Q: The target is a bacterial SprT-like domain-containing protein.

Target sequence: MKPQVALPKRVRVGGVWYRVVLEEELVGDDGIELLGQHDYGRLVLRLSRATAPELLPFVLLHEVLHACVTVCGADSHQEEQIVAGLSHTLLQVLRENPGLVRYLLSSTKEERSGTSSVRRIDGGSVPAAMSDGEETGGSS

Starting minibinder: NPPHRGLSARRLLKLFPVLAPLIRAELATGDVLAVNLEGIMAITEVVYNEARRQGDEATAREARELYDEARRQYDAQ

In silico complex, binder last:
């Protein structure tokens, strides 16, 4: 009984923080047991502890996509079908394409500060007398 | 109160016509990550059990076929 990766405690969607809650029993308004639930009114994504651990990523993404639809204000009679298909295929894309994930998460700030500034600095312009942090004026 | 706002085994069964062709195409590649195969087995198991409860033999048979193929590929890794 060993979770391999910790479930996130919260997820931000469109500037809105949802709590992620794992519940021992998750039951809908009609008394039917649920695997997961998106509750916009309380800003919570609920997951059932009874859900197989291997299914939880699909269920969580499914609820996150419902949250995406809610925060962007889209309405569709086909929301469940679209979200189900995207939950499966997007999860597949993320898992199979780590390079895509790294690119989507990358920051142009690191690229701007990278090797360009090294080339613009004259290689000998700063003398070796400049300390790299070892020289101390701390004798005071 | 309106029904729905959660994903149940019944809802997942209703959504299986959307999911099944995606799963089948994925398995047909024969090159599926172990973690994806685990997810496929978990989804198809839920669908199988619910289809059986409802007497939907065709869906139960398809879910079982996809589960068995995912398991076969998983065990081969």
């Amino acid at each position: 009984m060993k979770p391999q990766v910790a479930l996130p405690k919260r997820v931000r969607v469109g500037g809105v923080w949802y709590r992620v809650v794992l519940e021992e029993e998750l039951v809908g308004d009609d008394g039917i047991e649920l695997l997961g639930q998106h509750d916009y009114g309380r800003l919570v994504l609920r997951l059932s502890r009874a859900t197989a651990p291997e299914l939880l990523p699909f269920v969580l993404l499914h609820e996150v996509l419902h949250a995406c639809v809610t925060v962007c204000g889209a309405d569709s009679h086909q929301e469940e079908q679209i979200v189900a298909g995207l939950s499966h295929t997007l999860l597949q894309v993320l898992r199979e394409n780590p390079g895509l994930v790294r690119y989507l998460l990358s920051s142009t700030k690191e690229e701007r500060s990278g090797t360009s500034s090294v080339r613009r600095i004259d290689g000998g312009s700063v003398p070796a007398a400049m300390s790299d942090g070892e020289e101390t004026g701390g004798s005071s | 109160n309106p029904p729905h706002r959660g994903l149940s085994a019944r809802r997942l069964l209703k959504l299986f016509p959307v999911l099944a062709p995606l799963i089948r195409a994925e398995l047909a590649t024969g090159d599926v990550l172990a973690v994806n195969l685990e997810g496929i087995m978990a989804i198809t198991e839920v669908v199988y059990n619910e289809a059986r409860r409802q007497g939907d033999e065709a869906t139960a048979r398809e879910a079982r076929e996809l589960y068995d193929e995912a398991r076969r590929q998983y065990d081969a890794q």

A: All structures and binding outcomes here come from computation, not measurement.

Q: What do the binder mutations P2→R and L15→K do?

A: They are predicted to weaken binding. Position 2 makes no stable contact either way. In helix 1, L15 rests against target E80, Q81 and A84; lysine loses Q81 but forms a salt bridge with E80 and a hydrogen bond to H62. Binder L19 also leaves A84. The polar gains may not repay the lost packing.

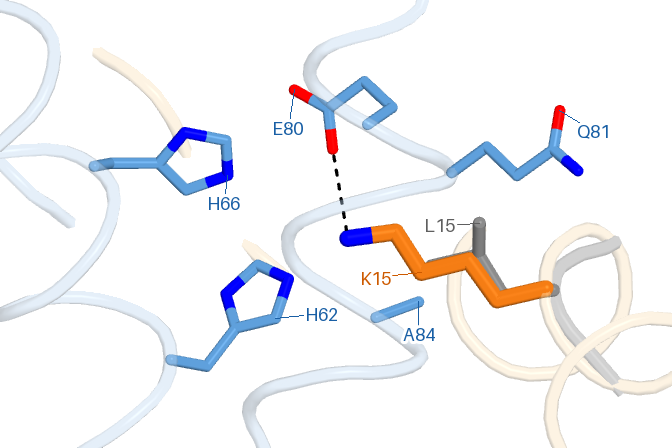
L15→K near target H62, E80, Q81 and A84, with the old side chain gray, the new one orange and target residues blue. These views use one predicted model apiece and draw its polar contacts as dashes; some don't hold up in repeat predictions, and the text doesn't count them.

Q: How about L22→F and E26→A in helix 1?

A: This variant is inferior by the score. F22 keeps leucine's contacts with target G85 and T89 and adds H88. Alanine, however, gives up E26's hydrogen bond to H88 and hardly reaches Q92, which may outweigh removing a negative charge near target E96.

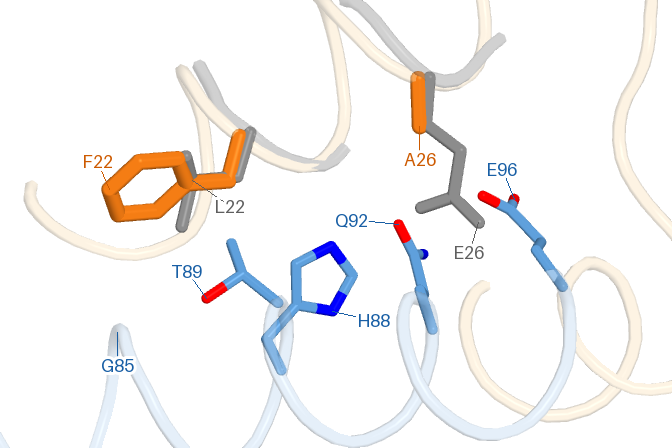
L22→F and E26→A beside target G85, H88, T89 and Q92.

Q: And E38→Y with I40→H in helix 2?

A: The model finds it less likely to bind. Y38 only brushes target E54, which glutamate lies against, and H40 stays peripheral. Elsewhere, binder L22 leaves G85 and T89, and E26 loses its hydrogen bond to H88, suggesting that helix 1 is disturbed.

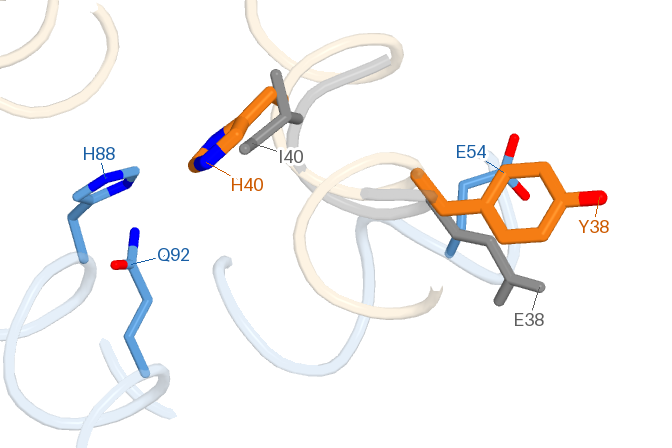
E38→Y and I40→H with target E54, H88 and Q92.

Q: What about E38→Q alone?

A: It is predicted to strengthen binding and becomes the parent. Glutamine keeps the contact with target E54. Its shape is similar but it is neutral, so it plausibly relieves repulsion between acidic side chains.

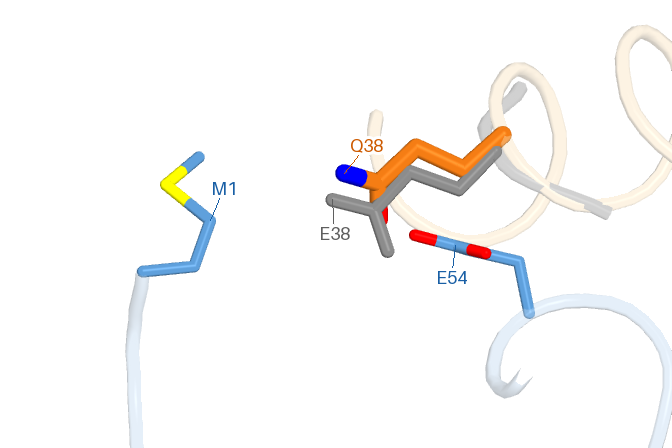
E38→Q next to target E54.

Q: What happens with A9→R and I43→M?

A: The pair is superior by the score, and both are carried forward. In helix 1, A9 has no lasting contact, whereas arginine forms a salt bridge with target E33 and lies against L35, which binder L7 relinquishes. In helix 2, flexible methionine meets target L55 and F58, as isoleucine does. Either mutation could be responsible.

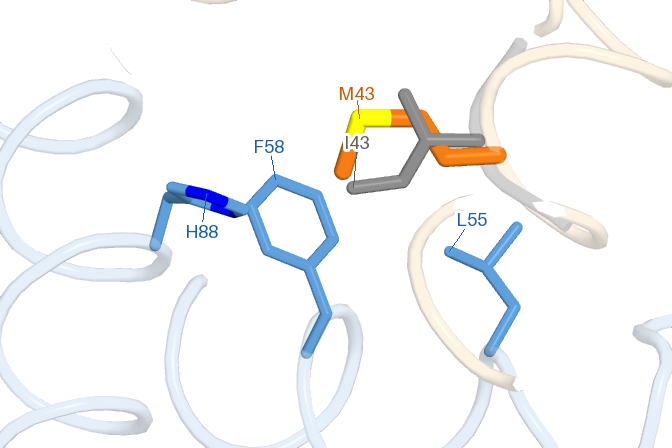
I43→M with target L55, F58 and H88.

Q: How do L33→F and G39→Y fare?

A: They are predicted to be advantageous, giving a new parent. Loop residue F33 keeps target E96 but loses R95. In helix 2, G39 scarcely meets the target, while tyrosine reaches L55, F58, H88 and L91 and hydrogen-bonds to H88. Binder V46 gains L55, though L22 leaves G85 and T89. Filling that hydrophobic space is the likelier explanation, but the mutations are not separated.

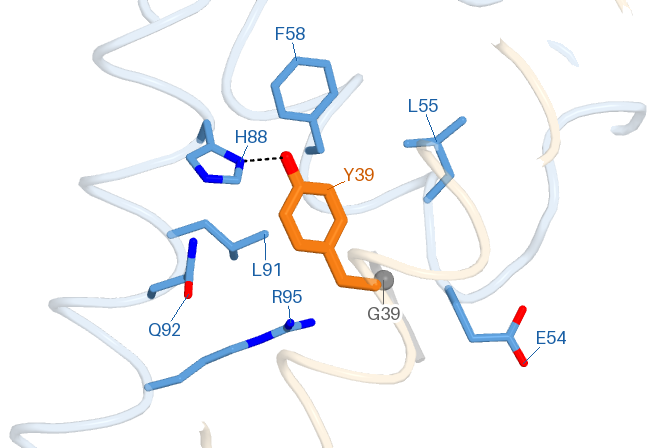
G39→Y among target L55, F58, H88 and L91.

Q: What follows from L12→Y and E26→I in helix 1?

A: Binding is predicted to weaken greatly. Y12 extends leucine's contact with target F58 to L35 and L55, but binder R9 and V46 lose those same residues, hinting at crowding. Isoleucine also cannot make E26's hydrogen bonds to target H88 and Q92.

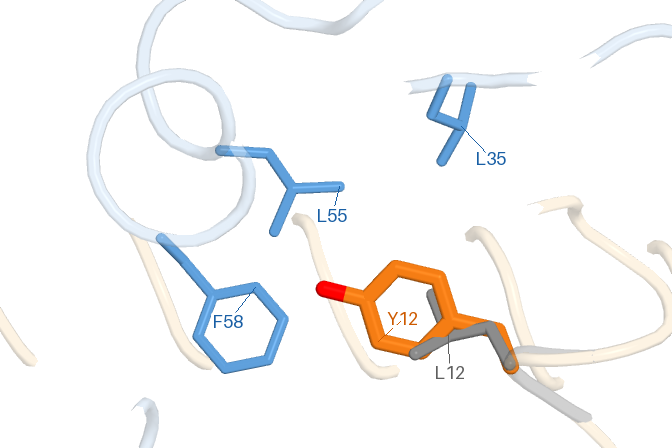
L12→Y beside target L35, L55 and F58.

Q: And I23→T with F33→N?

A: By the score, this is inferior to the parent. T23 in helix 1 largely withdraws from target H88, and N33 from E96. Binder Y39, M43 and V46 also lose hydrophobic contacts. The smaller, polar replacements probably cover too little surface.

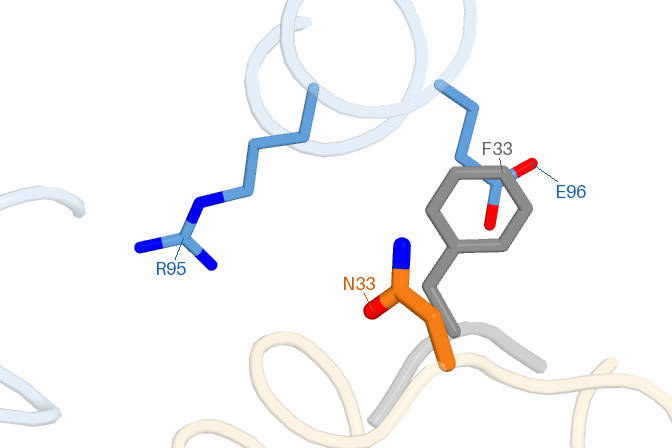
F33→N near target R95 and E96.

Q: What about L19→Q and N36→E?

A: This variant is far less likely to bind, by the model. In helix 2, N36 hydrogen-bonds to target R95 and E96; glutamate loses those bonds and brings a like charge close to E96. In helix 1, Q19 trades target H88 for F58 and hydrogen-bonds to the A84 backbone, but burying its polar group may be costly.

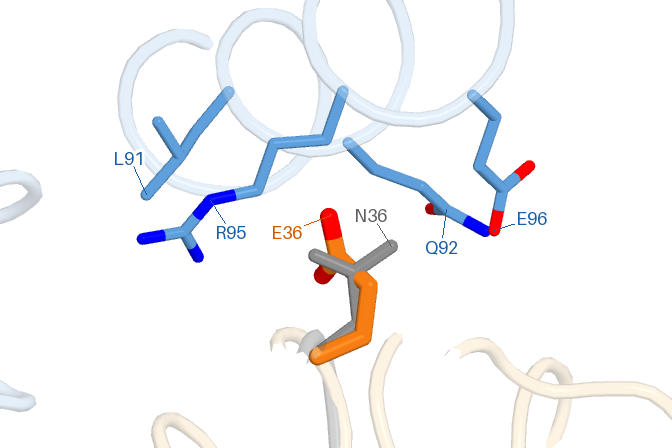
N36→E with target Q92, R95 and E96.

Q: How does I23→L do with M43→I?

A: The combination is predicted to be damaging. Position 23 still meets target H88, and position 43 still meets L55 and F58. Binder V46 loses L55 while L22 gains T89. Isoleucine's branching may fit less well, but the contacts do not settle the cause.

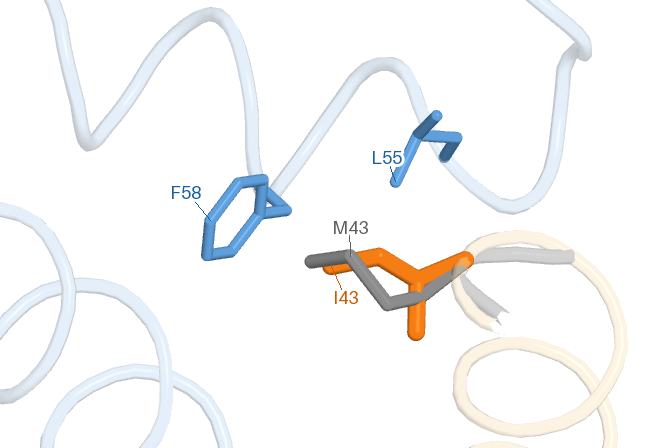
M43→I against target L55 and F58.

Q: And I23→M by itself?

A: It is predicted to be tolerated, with about the same score, so the parent keeps I23. Methionine leans on target H88 as isoleucine does, suggesting some freedom in hydrophobic shape here.

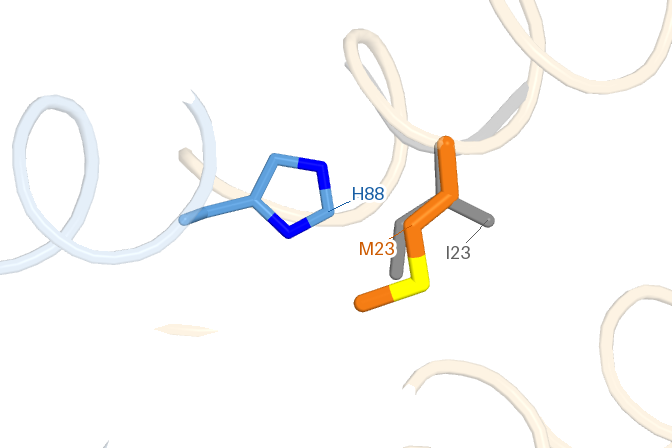
I23→M beside target H88.

Q: What do L7→S and A42→G do?

A: They are predicted to weaken binding sharply. Loop residue S7 keeps the backbone hydrogen bonds to target L35 and G36, but exchanges leucine's packing against V59 and H62 for hydrogen bonds to H62 and E63. G42 loses target L55, nearly loses E54 and may destabilize helix 2. Both remove nonpolar surface, a plausible cost.

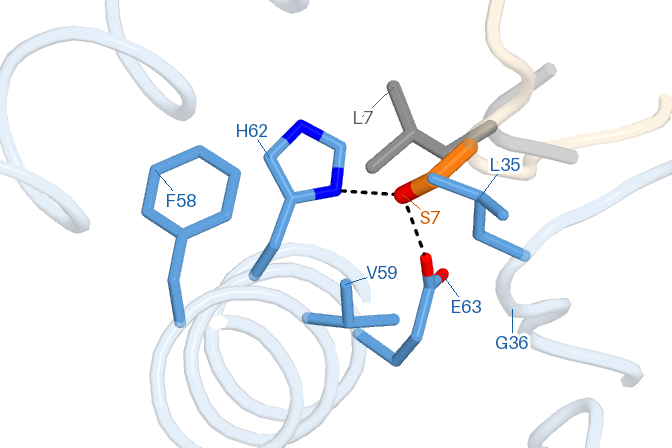
L7→S with target L35, G36, V59, H62 and E63.

Q: What about M43→W?

A: The model rates it less likely to bind. Tryptophan still touches target L55 and F58, but binder L12 loses F58, L19 loses A84 and V46 loses L55. The bulky ring seems to push its neighbours off the target.

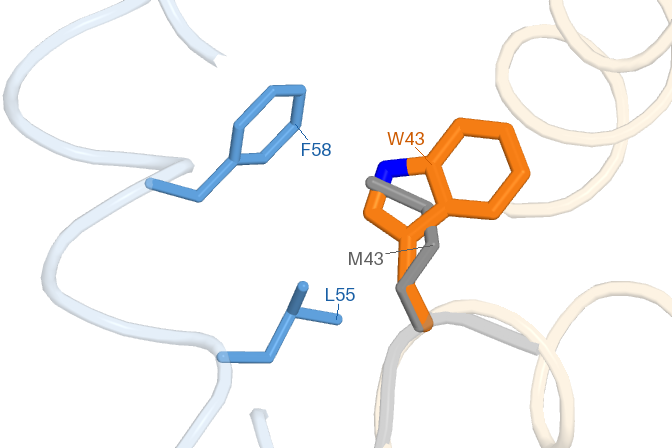
M43→W against target L55 and F58.

Q: And L12→E with M43→R?

A: This is far inferior by the score. The model cannot place the binder reliably, so the new contacts are unknown. In the parent, both residues lie against target F58, and M43 also against L55. Charges there would probably shed water without adequate compensation.

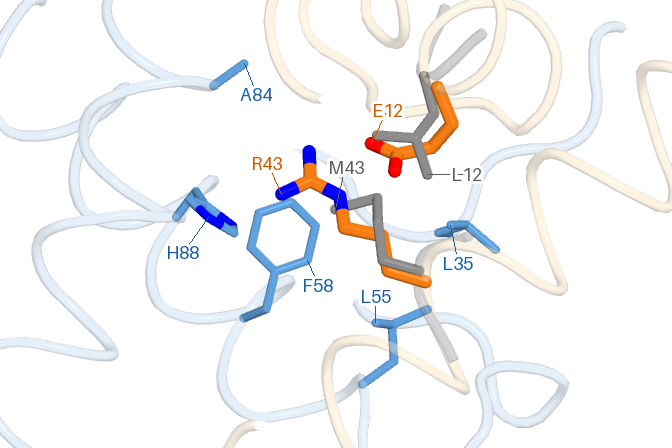
L12→E and M43→R with target L35, L55 and F58.

Q: How about L15→K with Q38→Y?

A: It is predicted to be severely damaging. K15 keeps leucine's contacts with target E80, Q81 and A84, this time without a salt bridge. Y38 sits closer to target E54 than glutamine now does, while binder A42 loses L55. Both substitutions appear in earlier inferior variants, but neither appears alone, and these modest shifts hardly explain so large a drop.

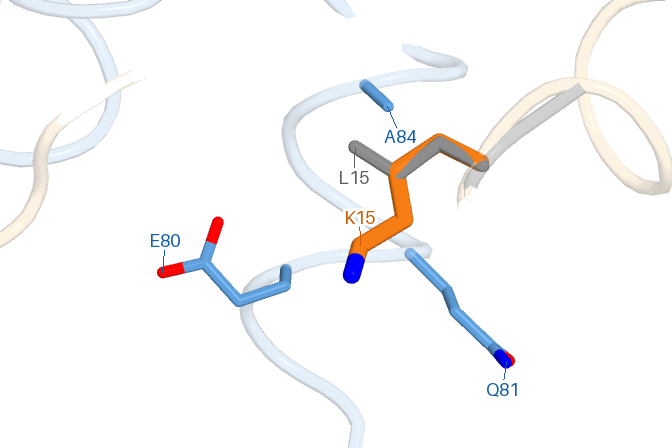
L15→K near target E80, Q81 and A84.

Q: What comes of F33→P and N36→T?

A: The model predicts weaker binding. P33 still touches target E96. T36 hydrogen-bonds to Q92 instead of R95 and E96, while binder E26 loses its own bond to Q92 and A42 leaves L55. Threonine may be too short to sustain the polar network.

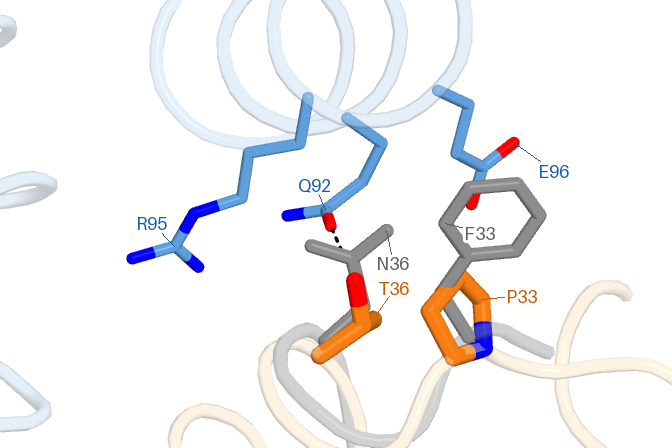
F33→P and N36→T with target Q92, R95 and E96.

Q: Which design is best overall?

A: The parent carrying A9→R, L33→F, E38→Q, G39→Y and I43→M. It is far superior to the start by the score, and its interface is predicted with confidence.

Final sequence: NPPHRGLSRRRLLKLFPVLAPLIRAELATGDVFAVNLQYIMAMTEVVYNEARRQGDEATAREARELYDEARRQYDAQ

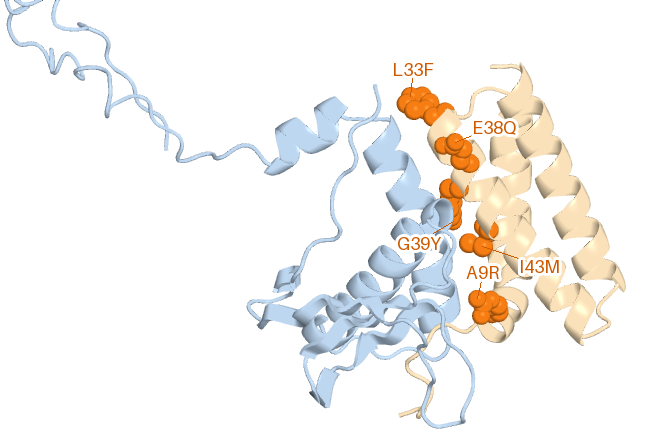
The final complex, with the target pale blue, the binder pale orange and side chains that differ from the start as orange spheres.

Q: What does this target want from a binder?

A: The predictions favor hydrophobic cover for target L55 and F58, supplied by binder L12, Y39, A42, M43 and V46, with Y39 also hydrogen-bonding to H88. They favor leucines at 15 and 19 over target A84, isoleucine or methionine at 23 against H88, and L7 against V59 and H62, its backbone paired with L35 and G36.

Around that core, the favored design has binder R9 pairing with target E33, neutral Q38 near E54, F33 against E96, E26 hydrogen-bonding to H88 and Q92, and N36 to R95 and E96.

The predictions argue against charged or polar replacements in the hydrophobic contacts, tryptophan at 43, acidic residues facing target E54 or at position 36, and giving up the hydrogen bonds of E26 and N36. Most of these preferences are inferred from paired mutations; only E38→Q, I23→M and M43→W are isolated.